The target was the copper chaperone PCu(A)C from Nocardioidaceae, possibly a single domain of it: MKAVLLLADAAEVTNGKVSSLGAGWSVTATPTPPMALVAVIDVPWDQTNQKHQLVIELRDADGRAVSFQRGPEGQPLPALHVEAEFEVGRPPGVPAGTPMRHQLAIALAGGVPLAAGEKYEFHLTIDGEDMDSWLATFLVRP

The starting binder was a nanobody of 114 residues: QVQLVETGGGLVQPGGSLRLSCTASGFTFSFSSMTWYRQAPGKQRELVAVIYNSGGATNYTDSVRGRFTISRDNTKNMVYLQMNSLKPEDTAVYYCNVYGSSSWGQGTQVTVSS

In silico complex, binder last:
């Protein structure tokens, strides 16, 4: 698998294409503004027509999973842990050996009280494997 | 202005099923992750499920995992919650919302009782 994970202010996937606003930032405030993750995954031909599992998880500088039970106003928040199953097909007319693309956009709530001056990263794992090129790292302003 | 209309609640016996619907407007639905919350009398509103805006990604609170299924139809700006194997502790007013928003609809009452 080849993949890219990007941070954006907003994103969607419509008609098999990603649309995003403010993609590519690496510095943010705390509490965080609303944000989005963009993942683009190239699936090798021999791995098409089968299910794959992905996980996206926020980790702190020590590599520990970040989880908040409640936001700054006491509201419950989902874990910063995203799981999805995906599968890409083989459309008619596409030559054998052609990688097939999967895209996702994940809109995340703002208001997460991350530690000022600390670095965080989103980790993408596909079928239990990860790569350094699949990280989305950012700094929270001091 | 965000508008959210929840429907599909009712009275059901333990072990029964209900399907909740949410019609959403006033925001760009395809850019938004959507949530279901519930609030029982005298308790704080709690998260039930989230559906992210693409890729089929979801998450559930542990007490409903395996029993409830969140889904969405982006062509109709609708979110659904299929609730199976209902228990008396699922009795609450259920609200849909945009993930991270503080704007609420009126909710829909679910009552699970013998």

The site comprised the target's strand residues Glu12, Val82 to Glu85 and Leu104 to Leu108, with neighbouring loops containing Arg70, Pro76 to His81 and Ala109. The binder's CDR1 lay near Glu12 and Ala107, CDR2 against the strands, and CDR3 and the framework against the loops. Numbering runs sequentially along each chain, without an antibody scheme. Every structure and binding outcome here was computed rather than measured.

Round 1 put isoleucine in place of the binder's Phe31, which rested against the target's Ala10, Ala11 and Glu12, and leucine in place of Ala57, which grazed Val82 to Ala84 and Ile106. With these changes, predicted binding was far weaker than for the parent sequence. No reliable pose emerged, though leucine may have crowded the strands.

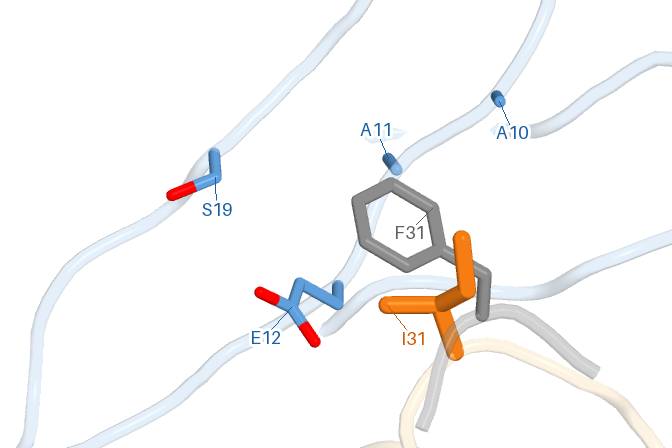
Isoleucine (orange) in place of Phe31 (gray), overlaid on the parent pose near target Ala10 to Glu12 (blue). These views use one predicted model apiece and draw its polar contacts as dashes; only those that persist from model to model count as bonds in the text.

Round 2 tried tyrosine in place of Phe31 and valine in place of Asn53, which hydrogen-bonded to the target backbone at Ala11 and Ala107. Carrying both, the binder was predicted to bind much worse. Its placement was uncertain, but valine's side chain could not have supplied asparagine's hydrogen bonds.

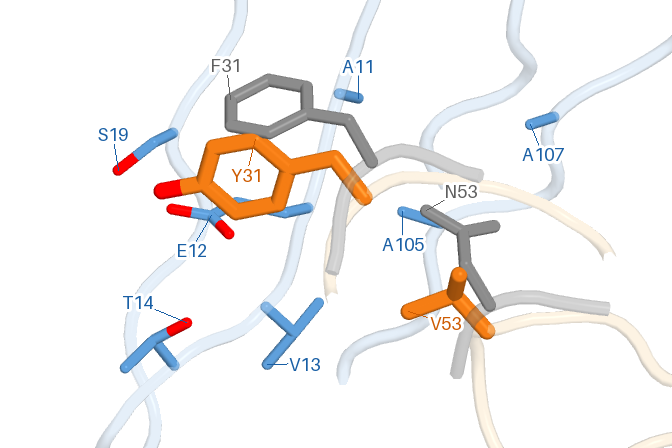
Tyr31 and Val53 overlaid on the parent pose near target Ala11, Glu12, Ala105 and Ala107.

Round 3 placed glycine at Ser32, which brushed the target's Ala107, and tyrosine at Ser33, which hydrogen-bonded to that residue's backbone. The predicted outlook was strongly negative. No dependable complex was obtained; perhaps the ring needed more room than serine had occupied.

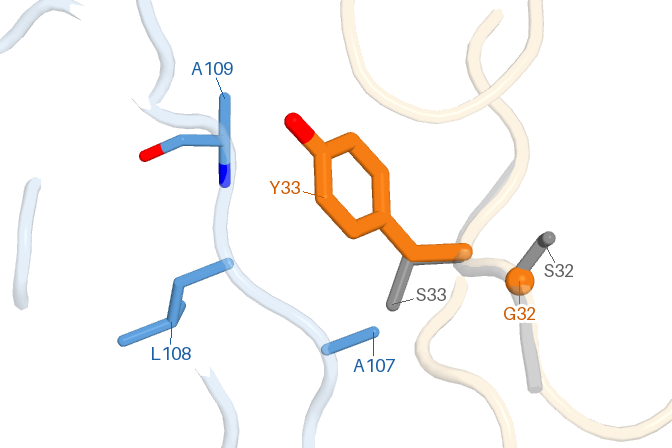
Gly32 and Tyr33 overlaid on the parent pose near target Ala107 to Ala109.

Round 4 combined alanine in place of Ser32 with threonine in place of Ser54, which touched the target's Val13 and hydrogen-bonded to the Ala105 backbone. The pair seemed to hurt predicted binding badly. Without a trustworthy pose, the cost of such modest changes went unexplained.

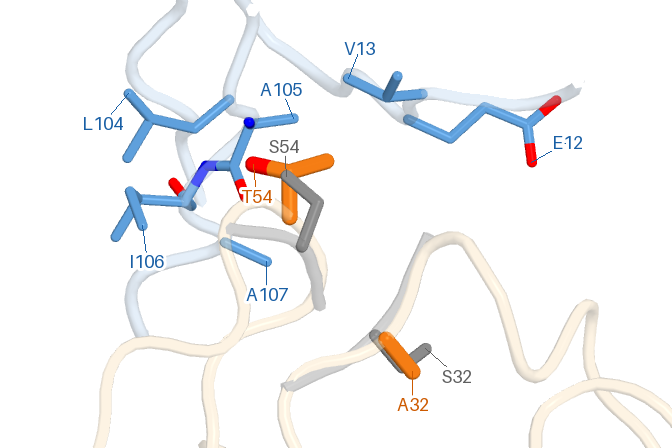
Ala32 and Thr54 overlaid on the parent pose near target Val13, Ala105 and Ala107.

Round 5 introduced histidine in place of Phe31, beside the target's Ala10 to Glu12, and tryptophan in place of Ala57, beside Val82 and Ile106. Computed binding was far weaker than the parent's. The binder found no convincing position, again consistent with limited space at 57.

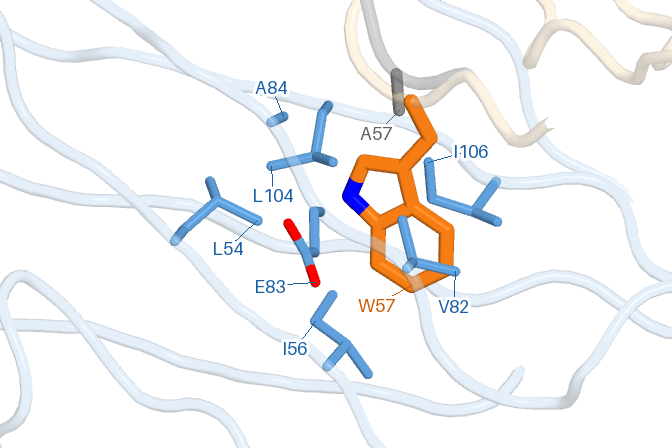
Trp57 overlaid on the parent pose near target Val82, Ala84, Leu104 and Ile106.

Round 6 put proline in place of Gly55, which skimmed the target's Ala84, Glu85 and Leu104, and histidine in place of Thr58, which lightly touched Glu83. This binder was predicted to bind better and became the parent sequence. Pro55 made no lasting contact, but His58 paired backbone to backbone with Glu83, and the binder's Tyr52 gained a hydrogen bond to the His81 backbone. Proline may have stiffened CDR2 in a shape suited to the strand, although neither change was tested alone.

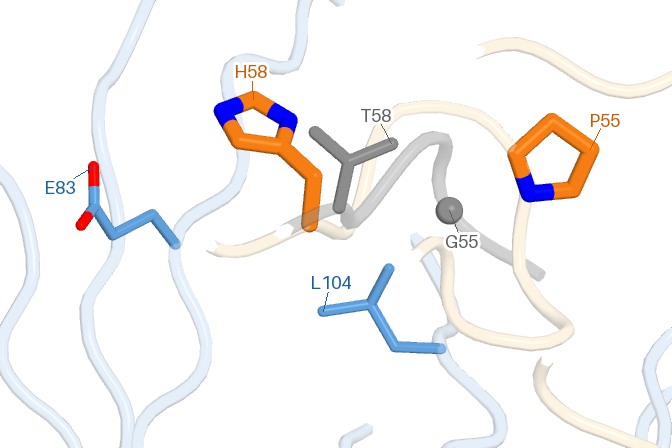
Pro55 and His58 with target Glu83 and Leu104.

Round 7 tested lysine in place of Tyr52, which bonded to the target's His81 and lay against Val82 and Ile106, with threonine in place of the neighbouring Ala57. The computed outlook was very poor, and the pose unresolved. A flexible, charged chain was probably a poor substitute for a ring on this hydrophobic patch.

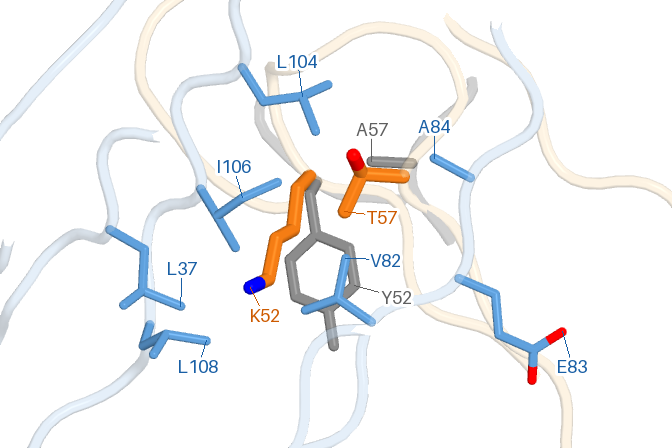
Lys52 and Thr57 overlaid on the parent pose near target Val82, Ile106 and Leu108.

Round 8 brought serine in place of Gly56, which grazed the target's Glu83 to Glu85, and aspartate in place of Ser102, which had no consistent contact. These changes appeared to help modelled binding and were kept. Ser56 also brushed His102 and Leu104, Asp102 made no stable contact, and the binder's Asn53 settled against Ala105. These small differences did not clearly explain the gain.

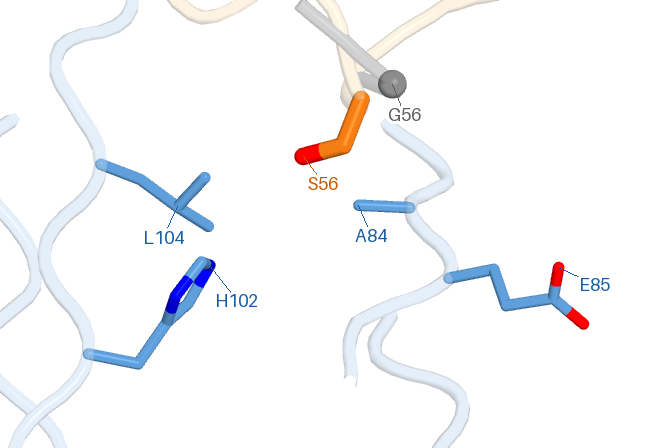
Ser56 with target Ala84, Glu85, His102 and Leu104.

Round 9 put lysine in place of Phe31, still against the target's Ala10 to Glu12, and glycine in place of Ser33, still bonded to Ala107. With both present, predicted binding was stronger, and this became the parent sequence. Lys31 only grazed Glu12, and Gly33 made no persistent contact. The binder's Ser30 lost its bond to Glu12, and Asn53 its bond to Ala11 and packing on Ala105. However, its Gln44 now packed against Arg70, the Arg45 backbone bonded to Arg70, and Val50 met Ala79. Loosening CDR1 may have let the binder settle toward the target's loops.

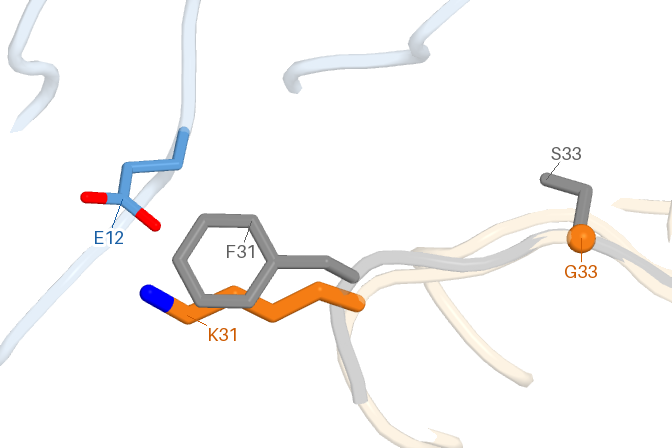
Lys31 and Gly33 with target Glu12, the earlier binder overlaid on the new pose.

Round 10 tried arginine in place of Lys31, near the target's Glu12, and proline in place of Ser56, near Glu83 to Glu85. The variant was expected to bind far worse than its parent. Arg31 formed a salt bridge with Glu12, and Pro56 still brushed Glu83 and Glu85, but the binder lost contacts from Val50 to Ala79, Tyr52 to Leu108 and Asn53 to the Ala105 backbone. Proline may have distorted CDR2, or the salt bridge may have drawn the binder out of position.

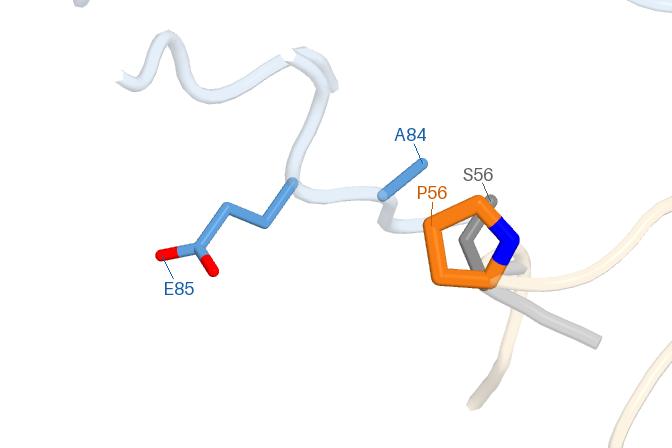
Pro56 with target Ala84 and Glu85.

Round 11 placed isoleucine at Ser54, now only skimming the target's Leu104 to Ile106, and threonine in place of His58, which bonded to and packed against Glu83. The predicted outlook was negative. Ile54 gained nothing, and the binder's Ala57 lost its packing on Ile106. Thr58 kept the backbone bond, so that bond did not require histidine, but the packing on Glu83 disappeared. The looser fit plausibly accounted for the decline.

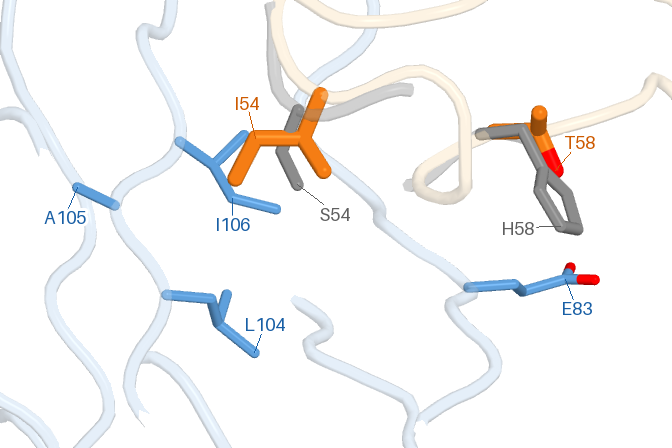
Ile54 and Thr58 with target Glu83 and Leu104 to Ile106.

Round 12 put aspartate in place of Tyr99 and glutamate in place of Gly100. The tyrosine had lain against the target's Pro78, Ala79, Leu108 and Ala109, bonding to the backbone of both alanines, while the glycine grazed Ala109. The pair seemed to hurt computed binding severely. Asp99 retained only Ala109, Glu100 reached Pro78, and the binder's Asn53 met Ile106, while its Val50 and Ala57 lost their packing. Acidic side chains probably could not replace a ring in these nonpolar surroundings.

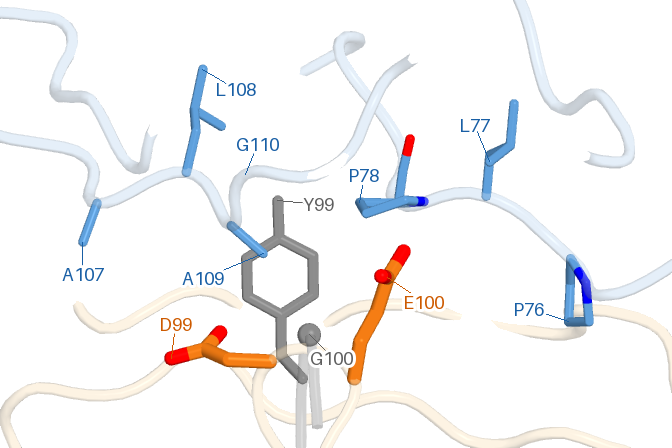
Asp99 and Glu100 with target Pro78, Leu108 and Ala109.

Round 13 introduced methionine in place of Tyr52, which now contacted the target's His81, Val82, Ile106 and Leu108, and histidine in place of Ala57, which rested on Ile106. Predicted binding was much weaker, with no credible pose. Methionine lacked tyrosine's ring and hydroxyl, and histidine may have overfilled position 57.

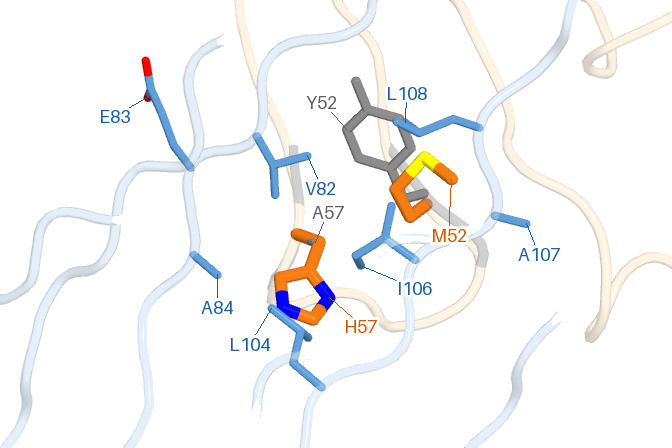
Met52 and His57 overlaid on the parent pose near target Val82, Ile106 and Leu108.

Round 14 combined tyrosine in place of Ser56, beside the target's Glu83 to Glu85, with arginine in place of His58, which lay against Glu83. Carrying these, the binder was predicted to bind far worse. Tyr56 added only a glancing contact with His102. Arg58 kept the backbone bond but neither packed on Glu83 nor formed a salt bridge, and the binder's Asn53 lost its bond to Ala105. The larger side chains may have unsettled CDR2.

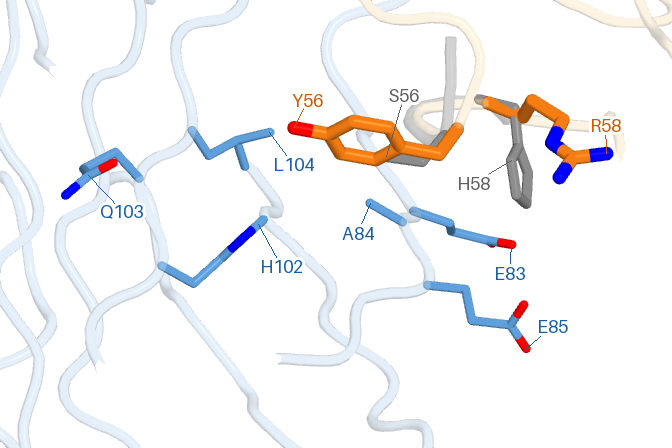
Tyr56 and Arg58 with target Glu83 to Glu85 and His102.

Round 15 tested histidine in place of Asn53, which bonded to the target backbone at Ala105 and Ala107, and arginine in place of Ser56, near Glu83 and Glu85. The modelled outlook was strongly negative, despite the complementary charges. No pose could be trusted, but histidine may have failed to reproduce asparagine's bonding geometry.

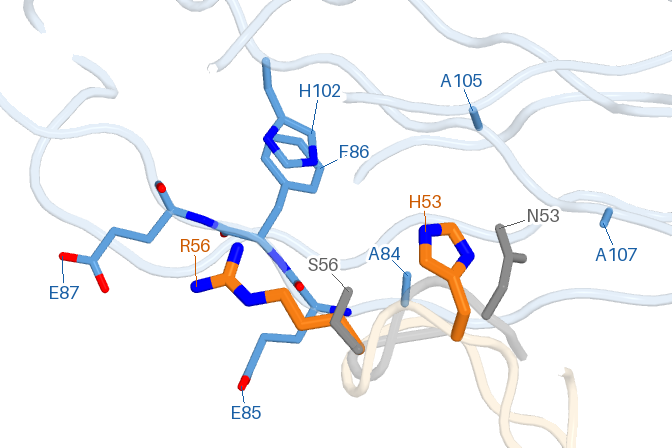
His53 and Arg56 overlaid on the parent pose near target Glu85, Ala105 and Ala107.

Round 16 put histidine in place of Tyr52, which spanned the target's His81, Val82, Ile106 and Leu108, and phenylalanine in place of Asn59, which touched His81. These changes appeared to hurt predicted binding greatly. His52 kept the hydrogen bond but no longer packed against His81 or Leu108. Phe59 touched His81 and Ala79, while the binder's Tyr99 lost its packing on Ala79. The smaller ring at 52 probably covered too little, and phenylalanine may have competed with Tyr99.

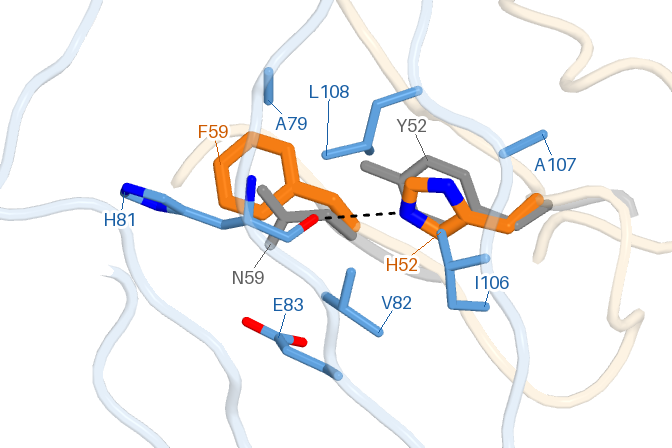
His52 and Phe59 with target Ala79, His81, Val82, Ile106 and Leu108.

The best design came from round 9 and carried Lys31, Gly33, Pro55, Ser56, His58 and Asp102. It had a confidently modelled interface and was predicted to bind far better than the start: QVQLVETGGGLVQPGGSLRLSCTASGFTFSKSGMTWYRQAPGKQRELVAVIYNSPSAHNYTDSVRGRFTISRDNTKNMVYLQMNSLKPEDTAVYYCNVYGSDSWGQGTQVTVSS

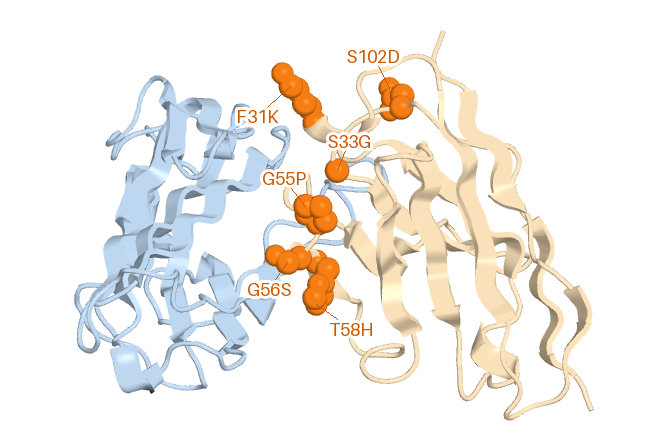
The final complex, with the target pale blue, the binder pale orange and side chains differing from the start as orange spheres.

Because changes came in pairs, individual preferences remained inferences. The predictions favored tyrosines at binder positions 52 and 99, covering the target's nonpolar surface from Pro78 to Val82 and Ile106 to Ala109 while bonding to its backbone. They favored Asn53 for backbone bonds to Ala105 and Ala107, small residues at 54, 56 and 57, and Pro55 with His58 for the fit along Glu83. The framework contributed too, with Tyr37 on the target's Pro76, Gln44 and Arg45 at Arg70, and Arg65 in a salt bridge with Glu83, whereas close CDR1 contact with Glu12 appeared dispensable. The predictions argued against replacing either tyrosine, enlarging Ala57, placing acids at 99 and 100, or adding arginine merely because a target glutamate lay nearby.